# Designing a nanobody against a glutaredoxin domain-containing protein

Target, glutaredoxin domain-containing protein: MADIPIVYTLTVCPACDALRAAWKREGIEYEERRVDQSQDTLDEALDYADTVPIIIHPDGKVEVGFKGMTG

Starting nanobody, numbered sequentially rather than by an antibody scheme: QVQLVESGGGLVQAEGSLRLSCLVSGDISILNLAGWYRQAPGKQREFVARINYEDRTEYADSVRGRFTISKDNSKKTLYLQMGSLQPEDTAVYYCRLFDYRLYWGQGTQVTVSS

Predicted complex (target, then binder):
């Protein structure tokens, strides 16, 4: 059972940057998994969606995008 | 609309070489996370190689040392240099770009005869 959200991201990704900035400002702790750093990580993310960011909440809820934005 | 078009496939004898190209058109300024996949008849599409924004590469074990991925952001083109080709490399090769979302090319046939 995850204690904090898991977020799949790309390093160069404006929507991911928005999430990073917002959650840093709000003090929200999360585990970032960058899909461009590992093919295994990308394969994991693609089981959920074909875009980023992908947010996996501790309760299992999956959100794709951040504030209606992806990429 | 983003479009990926592969070229450079064909028929080649074992131990031969081919260079595949993938031209990306549309509203893409850089090749963020780009790669090659392949699908042989009756098999699942499998990962071949990828290159990220920082030029870090990763290869499937089956092609490591024989294939080289590269890109040219100014030409919006992804390349796959394939050497020491074997019959088991026969497949349709697809380029893929992961940027705003996942984009696939239409594929180019590579056939390696023994």

All structures and binding effects here are computed predictions, not experimental measurements.

## The CDR loops around target L10 and V12

Problem: Binder N32 in CDR1 hydrogen-bonds to the target's V12 backbone, while F98 in CDR3 packs against target L10, V35, L42, D50, T51 and V52. Would the nanobody bind better or worse after N32D/F98L?

Solution: Far worse, by prediction, so the starting design stays. No reliable pose emerges, and either the added charge or the lost ring could be responsible.

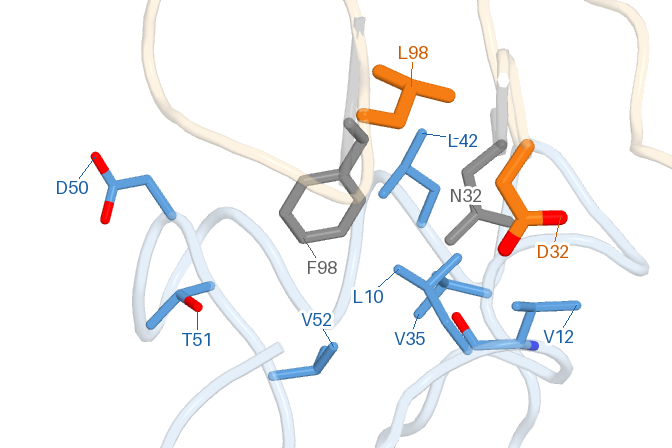
N32D/F98L laid onto the earlier pose, with old side chains gray, new ones orange, and target residues including L10, V12 and L42 blue. These views use one predicted model apiece and draw its polar contacts as dashes; only those that persist from model to model count as bonds in the text.

Problem: In CDR2, Y53 rests on target V12, and E58 packs against target Q39 and bonds to its backbone. Is Y53T/E58D/F98L, which also replaces the widely contacting F98, an improvement or a regression?

Solution: A predicted improvement, and now the best design so far. T53 still meets target V12, D58 only grazes Q39, and L98 keeps just L10. These sparser contacts do not explain the gain, but tolerance of F98L casts suspicion on N32D in the previous mutant.

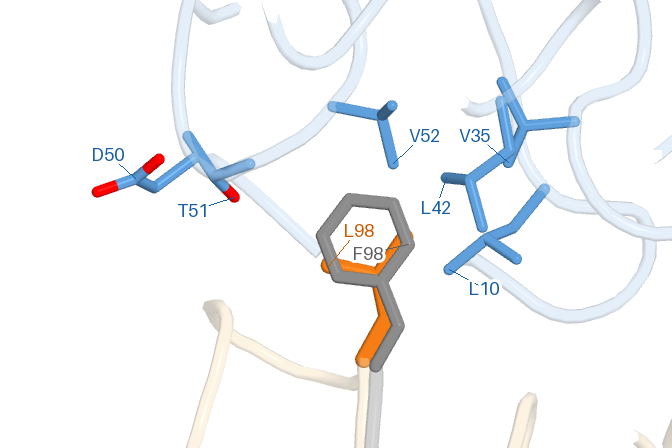
F98L beside target L10, V35, L42, D50, T51 and V52.

Problem: Binder T53 sits on target V12, and R96 in CDR3 skims target L42 and L46. Does T53F/R96A undermine what the best design so far does well?

Solution: No, predicted binding improves, and both mutations carry forward. F53 covers target T11 and V12, A96 makes no lasting contact, and binder R56 loses its bond to the target's Q37 backbone. Wider packing may help, as may removing a charge near two leucines.

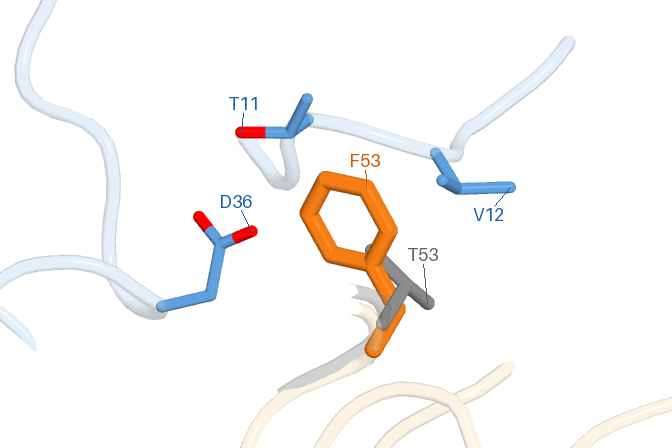
T53F beside target T11, V12 and D36.

Problem: L33 in CDR1 nestles among target L10, V35, D36 and L42, and the backbone of Y100 in CDR3 bonds to target T51. Does the L33F/Y100W mutant hold on more tightly?

Solution: Seemingly not; its modelled grip loosens greatly, with no dependable pose. Both side chains grow, so crowding is plausible.

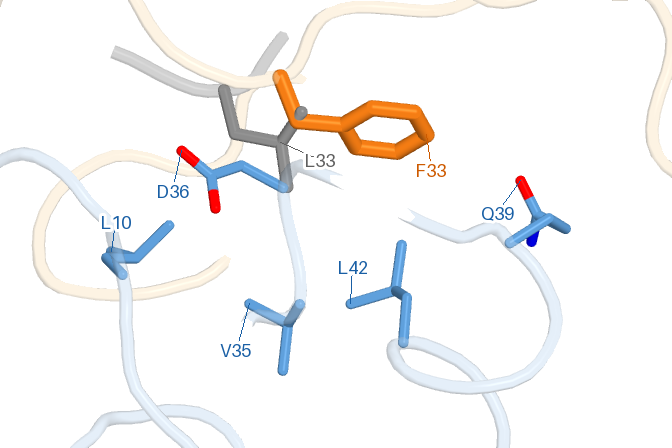
L33F among target L10, V35, D36, Q39 and L42.

## CDR2, CDR3 and the target's D36 and D50 regions

Problem: R50 in CDR2 bonds to the backbone of target V35 and Q37 and lies against S38 and Q39. In CDR3, L98 touches target L10 and R101 forms a salt bridge with target D50. Would you expect R50Q/L98Y/R101H to loosen the hold?

Solution: Yes, the predicted hold loosens sharply, and the placement becomes uncertain. Glutamine and histidine lack arginine's reach and reliable charge, which may matter, though no mutation is isolated.

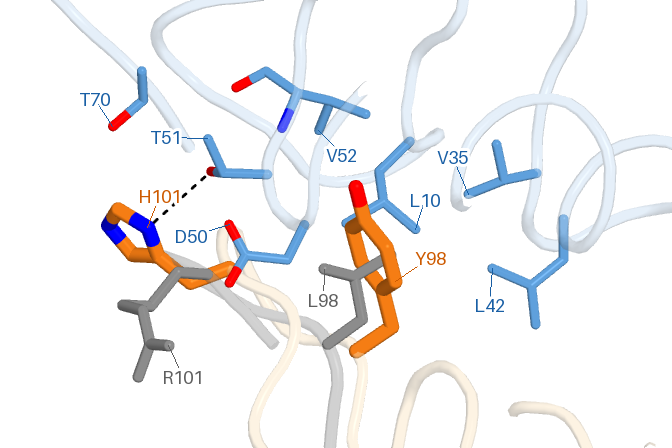
L98Y/R101H near target L10, D50 and T51.

Problem: Binder N32 and N52 bond to the target backbone at V12 and D36 respectively, and F53 covers target T11 and V12. Does N32S/N52K/F53L leave binding unchanged?

Solution: No, computed binding drops steeply, without a convincing pose. Serine may be too short for the V12 bond, or lysine too long for its site.

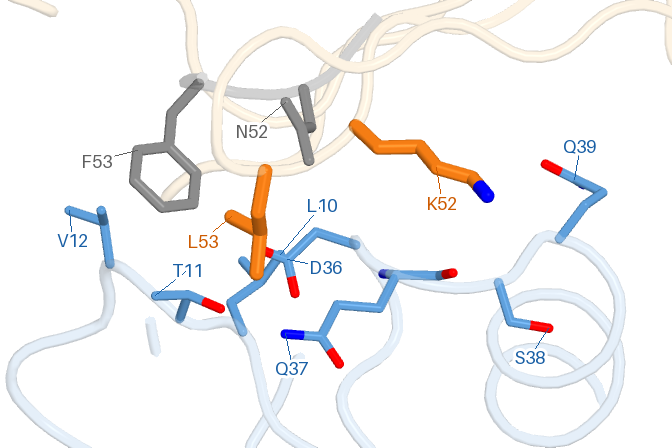
N52K/F53L laid onto the earlier pose near target T11, V12 and D36.

Problem: Binder A96 has no stable target contact, and D99 only brushes target L10 and G71. Would binding be better or worse after A96R/D99E in CDR3?

Solution: Much worse, the prediction says. R96 grazes target Q39, L42 and L46, while E99 brushes the same residues as before. Such faint contacts do not explain the loss, although it fits the earlier gain when arginine leaves position 96.

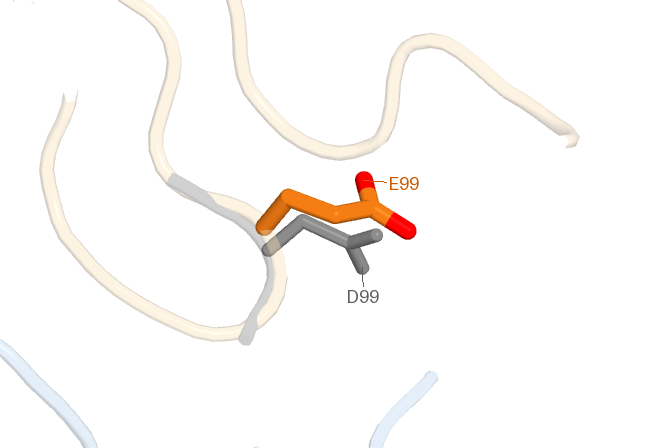
D99E, with no target residue close enough to draw.

Problem: L102 in CDR3 packs against target L46 and D50 and shares a backbone hydrogen bond with D50. Binder F53 covers target T11 and V12. Is F53Y/L102Y an improvement or a regression?

Solution: A large predicted regression. Both tyrosines preserve those contacts, leaving the cause unclear; partly burying their hydroxyls might be costly.

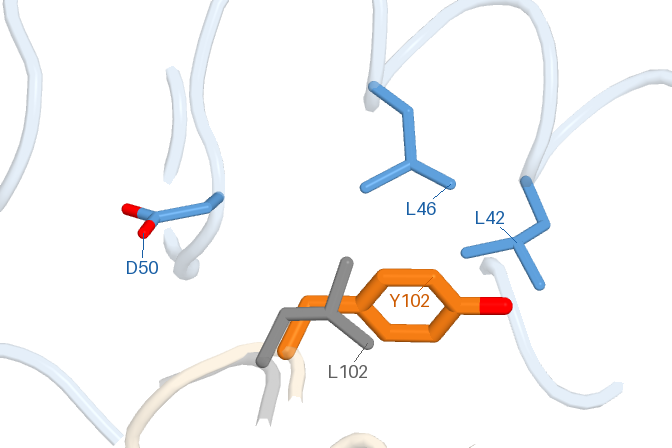
L102Y beside target L42, L46 and D50.

## CDR1 and its neighbors along the target's L10 loop and V35 helix

Problem: Binder N32 bonds to the target's V12 backbone, and F53 rests on target T11 and V12. Does N32V/F53Q undermine the best design so far?

Solution: Yes, severely in the model, which finds no trustworthy pose. Valine's side chain cannot hydrogen-bond, and glutamine offers less nonpolar surface; either could hurt.

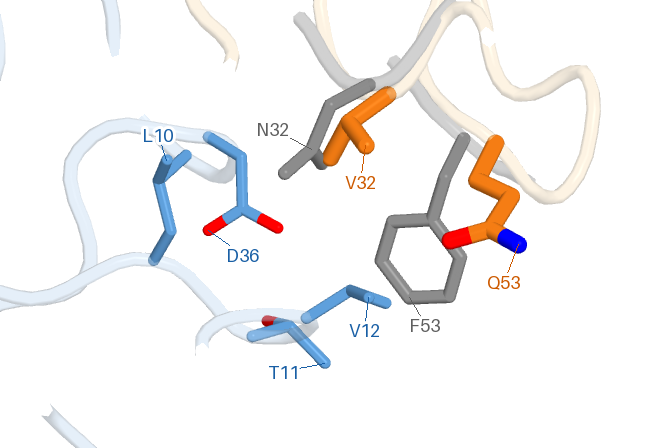
N32V/F53Q near target L10, T11, V12 and D36.

Problem: Binder R50 bonds to the target backbone at V35 and Q37, while F53 meets target T11 and V12. Does R50Y/F53I give a tighter grip?

Solution: Seemingly not; the predicted grip is far weaker and the pose unresolved. Tyrosine probably cannot reproduce arginine's spread of backbone bonds, though F53I may contribute.

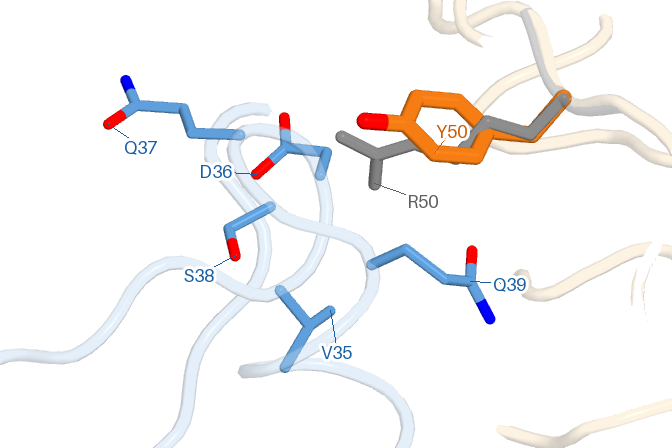
R50Y laid onto the earlier pose beside target V35 through Q39.

Problem: Binder L33 contacts target L10, V35, D36 and L42, and Y100 bonds through its backbone to target T51. Would you expect L33T/Y100S to loosen the hold?

Solution: Yes, the computed hold is much looser, with no settled placement. The smaller, more polar threonine may leave this mostly hydrophobic patch poorly covered.

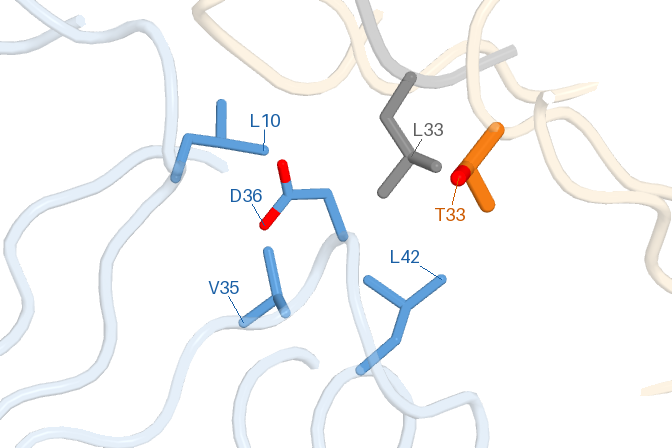
L33T among target L10, V35, D36 and L42.

Problem: Binder L33 occupies that same patch, and F53 lies over target T11 and V12. Does L33Y/F53R leave binding unchanged?

Solution: No, predicted binding falls heavily, and no clear pose remains. A ring may again crowd position 33, and arginine may suit the target's nonpolar V12 poorly.

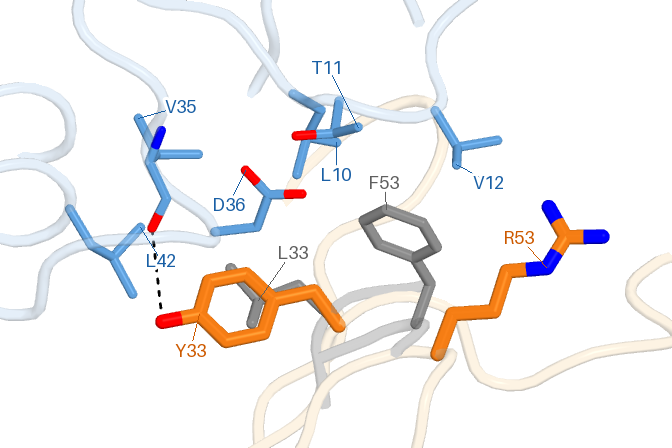
L33Y/F53R near target L10, T11, V12 and V35.

Problem: Binder L33 packs around target L10 and V35, and N52 bonds to the target's D36 backbone. Would the nanobody bind better or worse after L33Q/N52T?

Solution: Far worse, apparently, and the model cannot place it reliably. A polar amide may be a poor substitute for leucine here, but this mutant alone cannot separate the mutations.

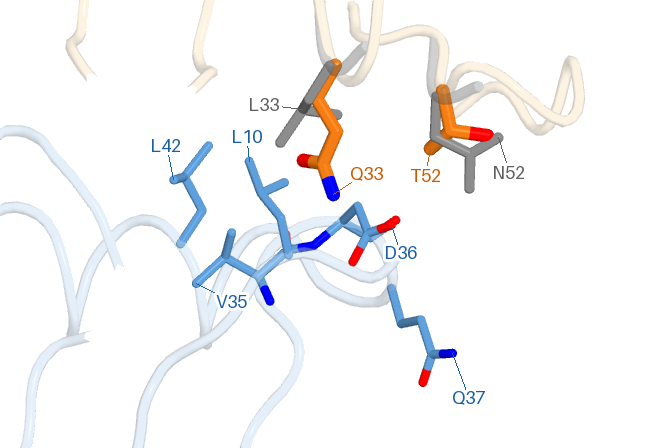
L33Q/N52T laid onto the earlier pose near target L10, V35 and D36.

Problem: Binder N32 bonds to the target's V12 backbone, and L98 leans on target L10. Is N32R/L98Y an improvement or a regression?

Solution: A major predicted regression, lacking a credible pose. The larger side chains may fit badly against this target loop.

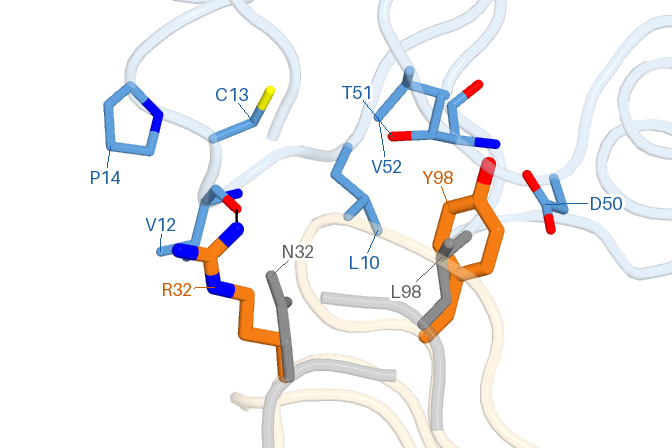
N32R/L98Y near target L10, V12, P14 and T51.

## CDR3 and its partners around target D50 and T51

Problem: Binder L33 sits by target L10 and V35, and L102 lies against target L46 and D50. Does L33F/L102F undermine the best design so far?

Solution: Yes, modelled binding suffers greatly and the pose is uncertain. Both positions stay hydrophobic, suggesting that size and shape matter at one or both.

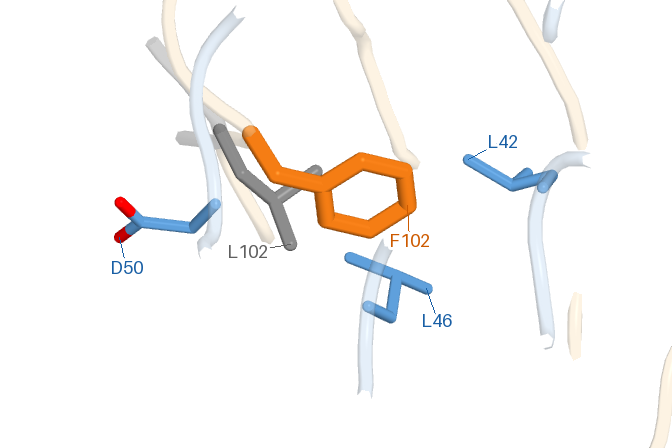
L102F beside target L42, L46 and D50.

Problem: Binder N52 bonds to the target's D36 backbone, and Y100 uses its own backbone to bond to target T51. Does the N52T/Y100N mutant hold on more tightly?

Solution: Seemingly yes, by prediction, and it becomes the best design so far. T52 packs against target D36, and N100 keeps the T51 bond, which needs no ring. Binder R56 gains a bond to the D36 backbone, although binder E54 brings a like charge near D36 and F53 leaves target T11. A rearranged CDR2 may explain the gain. Tolerance of N52T also points to L33Q as the earlier liability.

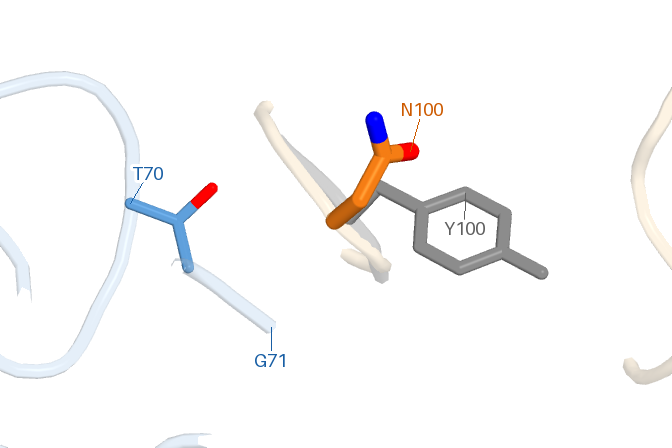
Y100N beside target T70 and G71.

Problem: Binder N32 still bonds to the target's V12 backbone, while D99 shows only glancing contact with target L10 and G71 in the preceding design. Would you expect N32E/D99F to loosen the hold?

Solution: Yes, drastically in the prediction, with no secure pose. Glutamate lacks asparagine's side-chain hydrogen-bond donor, a plausible cause, though D99F could share the blame.

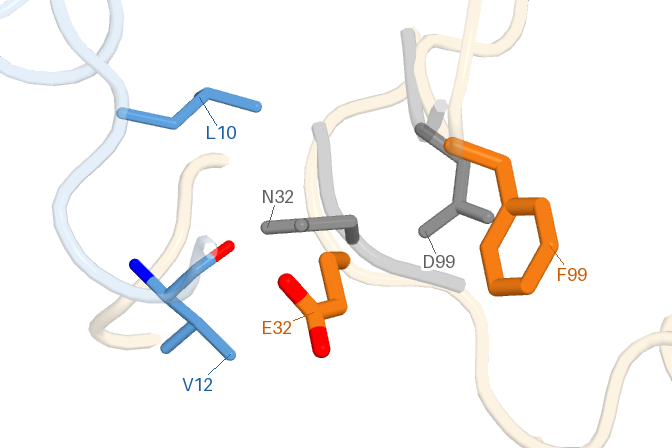
N32E/D99F laid onto the earlier pose near target L10 and V12.

Problem: Binder R101 pairs with the charge of target D50, and L102 packs against target L46 and D50. Does R101K/L102E leave binding unchanged?

Solution: No, expected binding plunges, and the nanobody has no well-defined placement. Glutamate probably sacrifices packing against L46 while repelling D50.

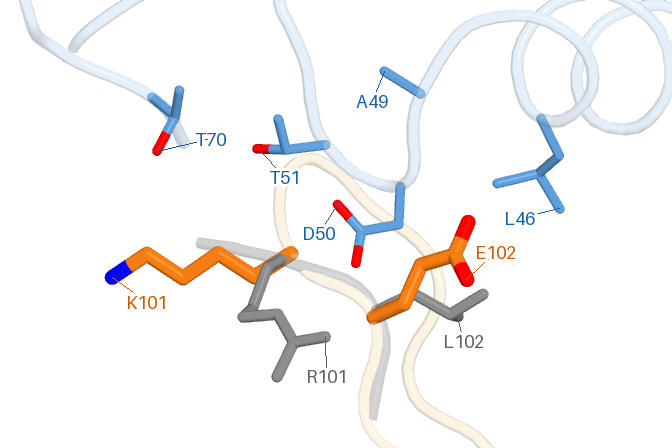
R101K/L102E laid onto the earlier pose near target L46, D50 and T51.

Problem: Binder N100 bonds through its backbone to target T51, next to the salt bridge from R101 to target D50. Would binding be better or worse after N100T/R101K?

Solution: Neither; it is predicted to be similar, and the mutations are not kept. The T100 backbone bonds to target T51 and T70, while K101 only skims D50 and T51. The added bond may offset the lost salt bridge, and L102E now looks the likelier cause of the previous loss.

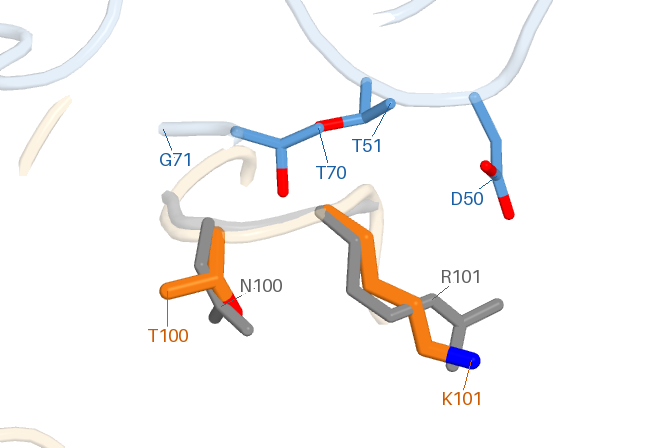
N100T/R101K near target D50, T51, T70 and G71.

## The whole interface

The best design overall carries N52T/Y53F/E58D/R96A/F98L/Y100N and is predicted to bind far better than the start, with a confidently modelled interface.

Final sequence: QVQLVESGGGLVQAEGSLRLSCLVSGDISILNLAGWYRQAPGKQREFVARITFEDRTDYADSVRGRFTISKDNSKKTLYLQMGSLQPEDTAVYYCALLDNRLYWGQGTQVTVSS

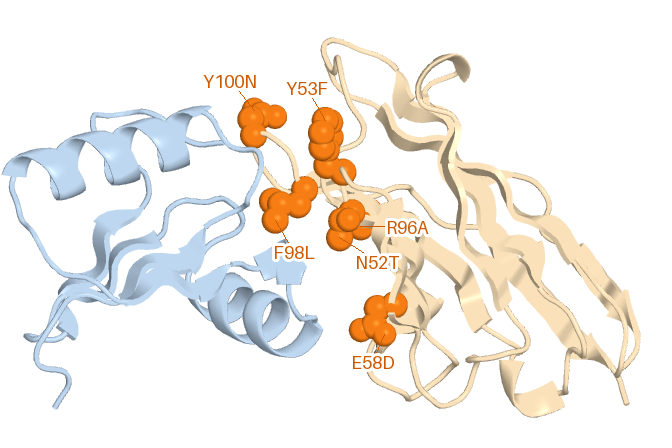
The final complex, target pale blue and binder pale orange, with side chains that differ from the start as orange spheres.

The predictions favor polar side chains that reach the target's backbone: binder N32 for V12, R50 for V35, D36 and S38, and R56 for D36. Binder T52 packs against target D36, while framework Y37 and F47 meet target Q39. For nonpolar packing, they favor leucine at binder 33 against target L10 and V35, at 98 against L10, and at 102 against L46, with phenylalanine at 53 over V12.

Binder position 100 bonds through its backbone and accepts asparagine or threonine. R101 pairs with target D50, though lysine keeps pace alongside T100, and alanine appears preferable to arginine at 96.

The predictions argue against replacing binder N32, L33 or R50, putting tyrosine at 98, or placing a ring or negative charge at 102. Because every mutant combines mutations, these preferences for individual positions remain inferences.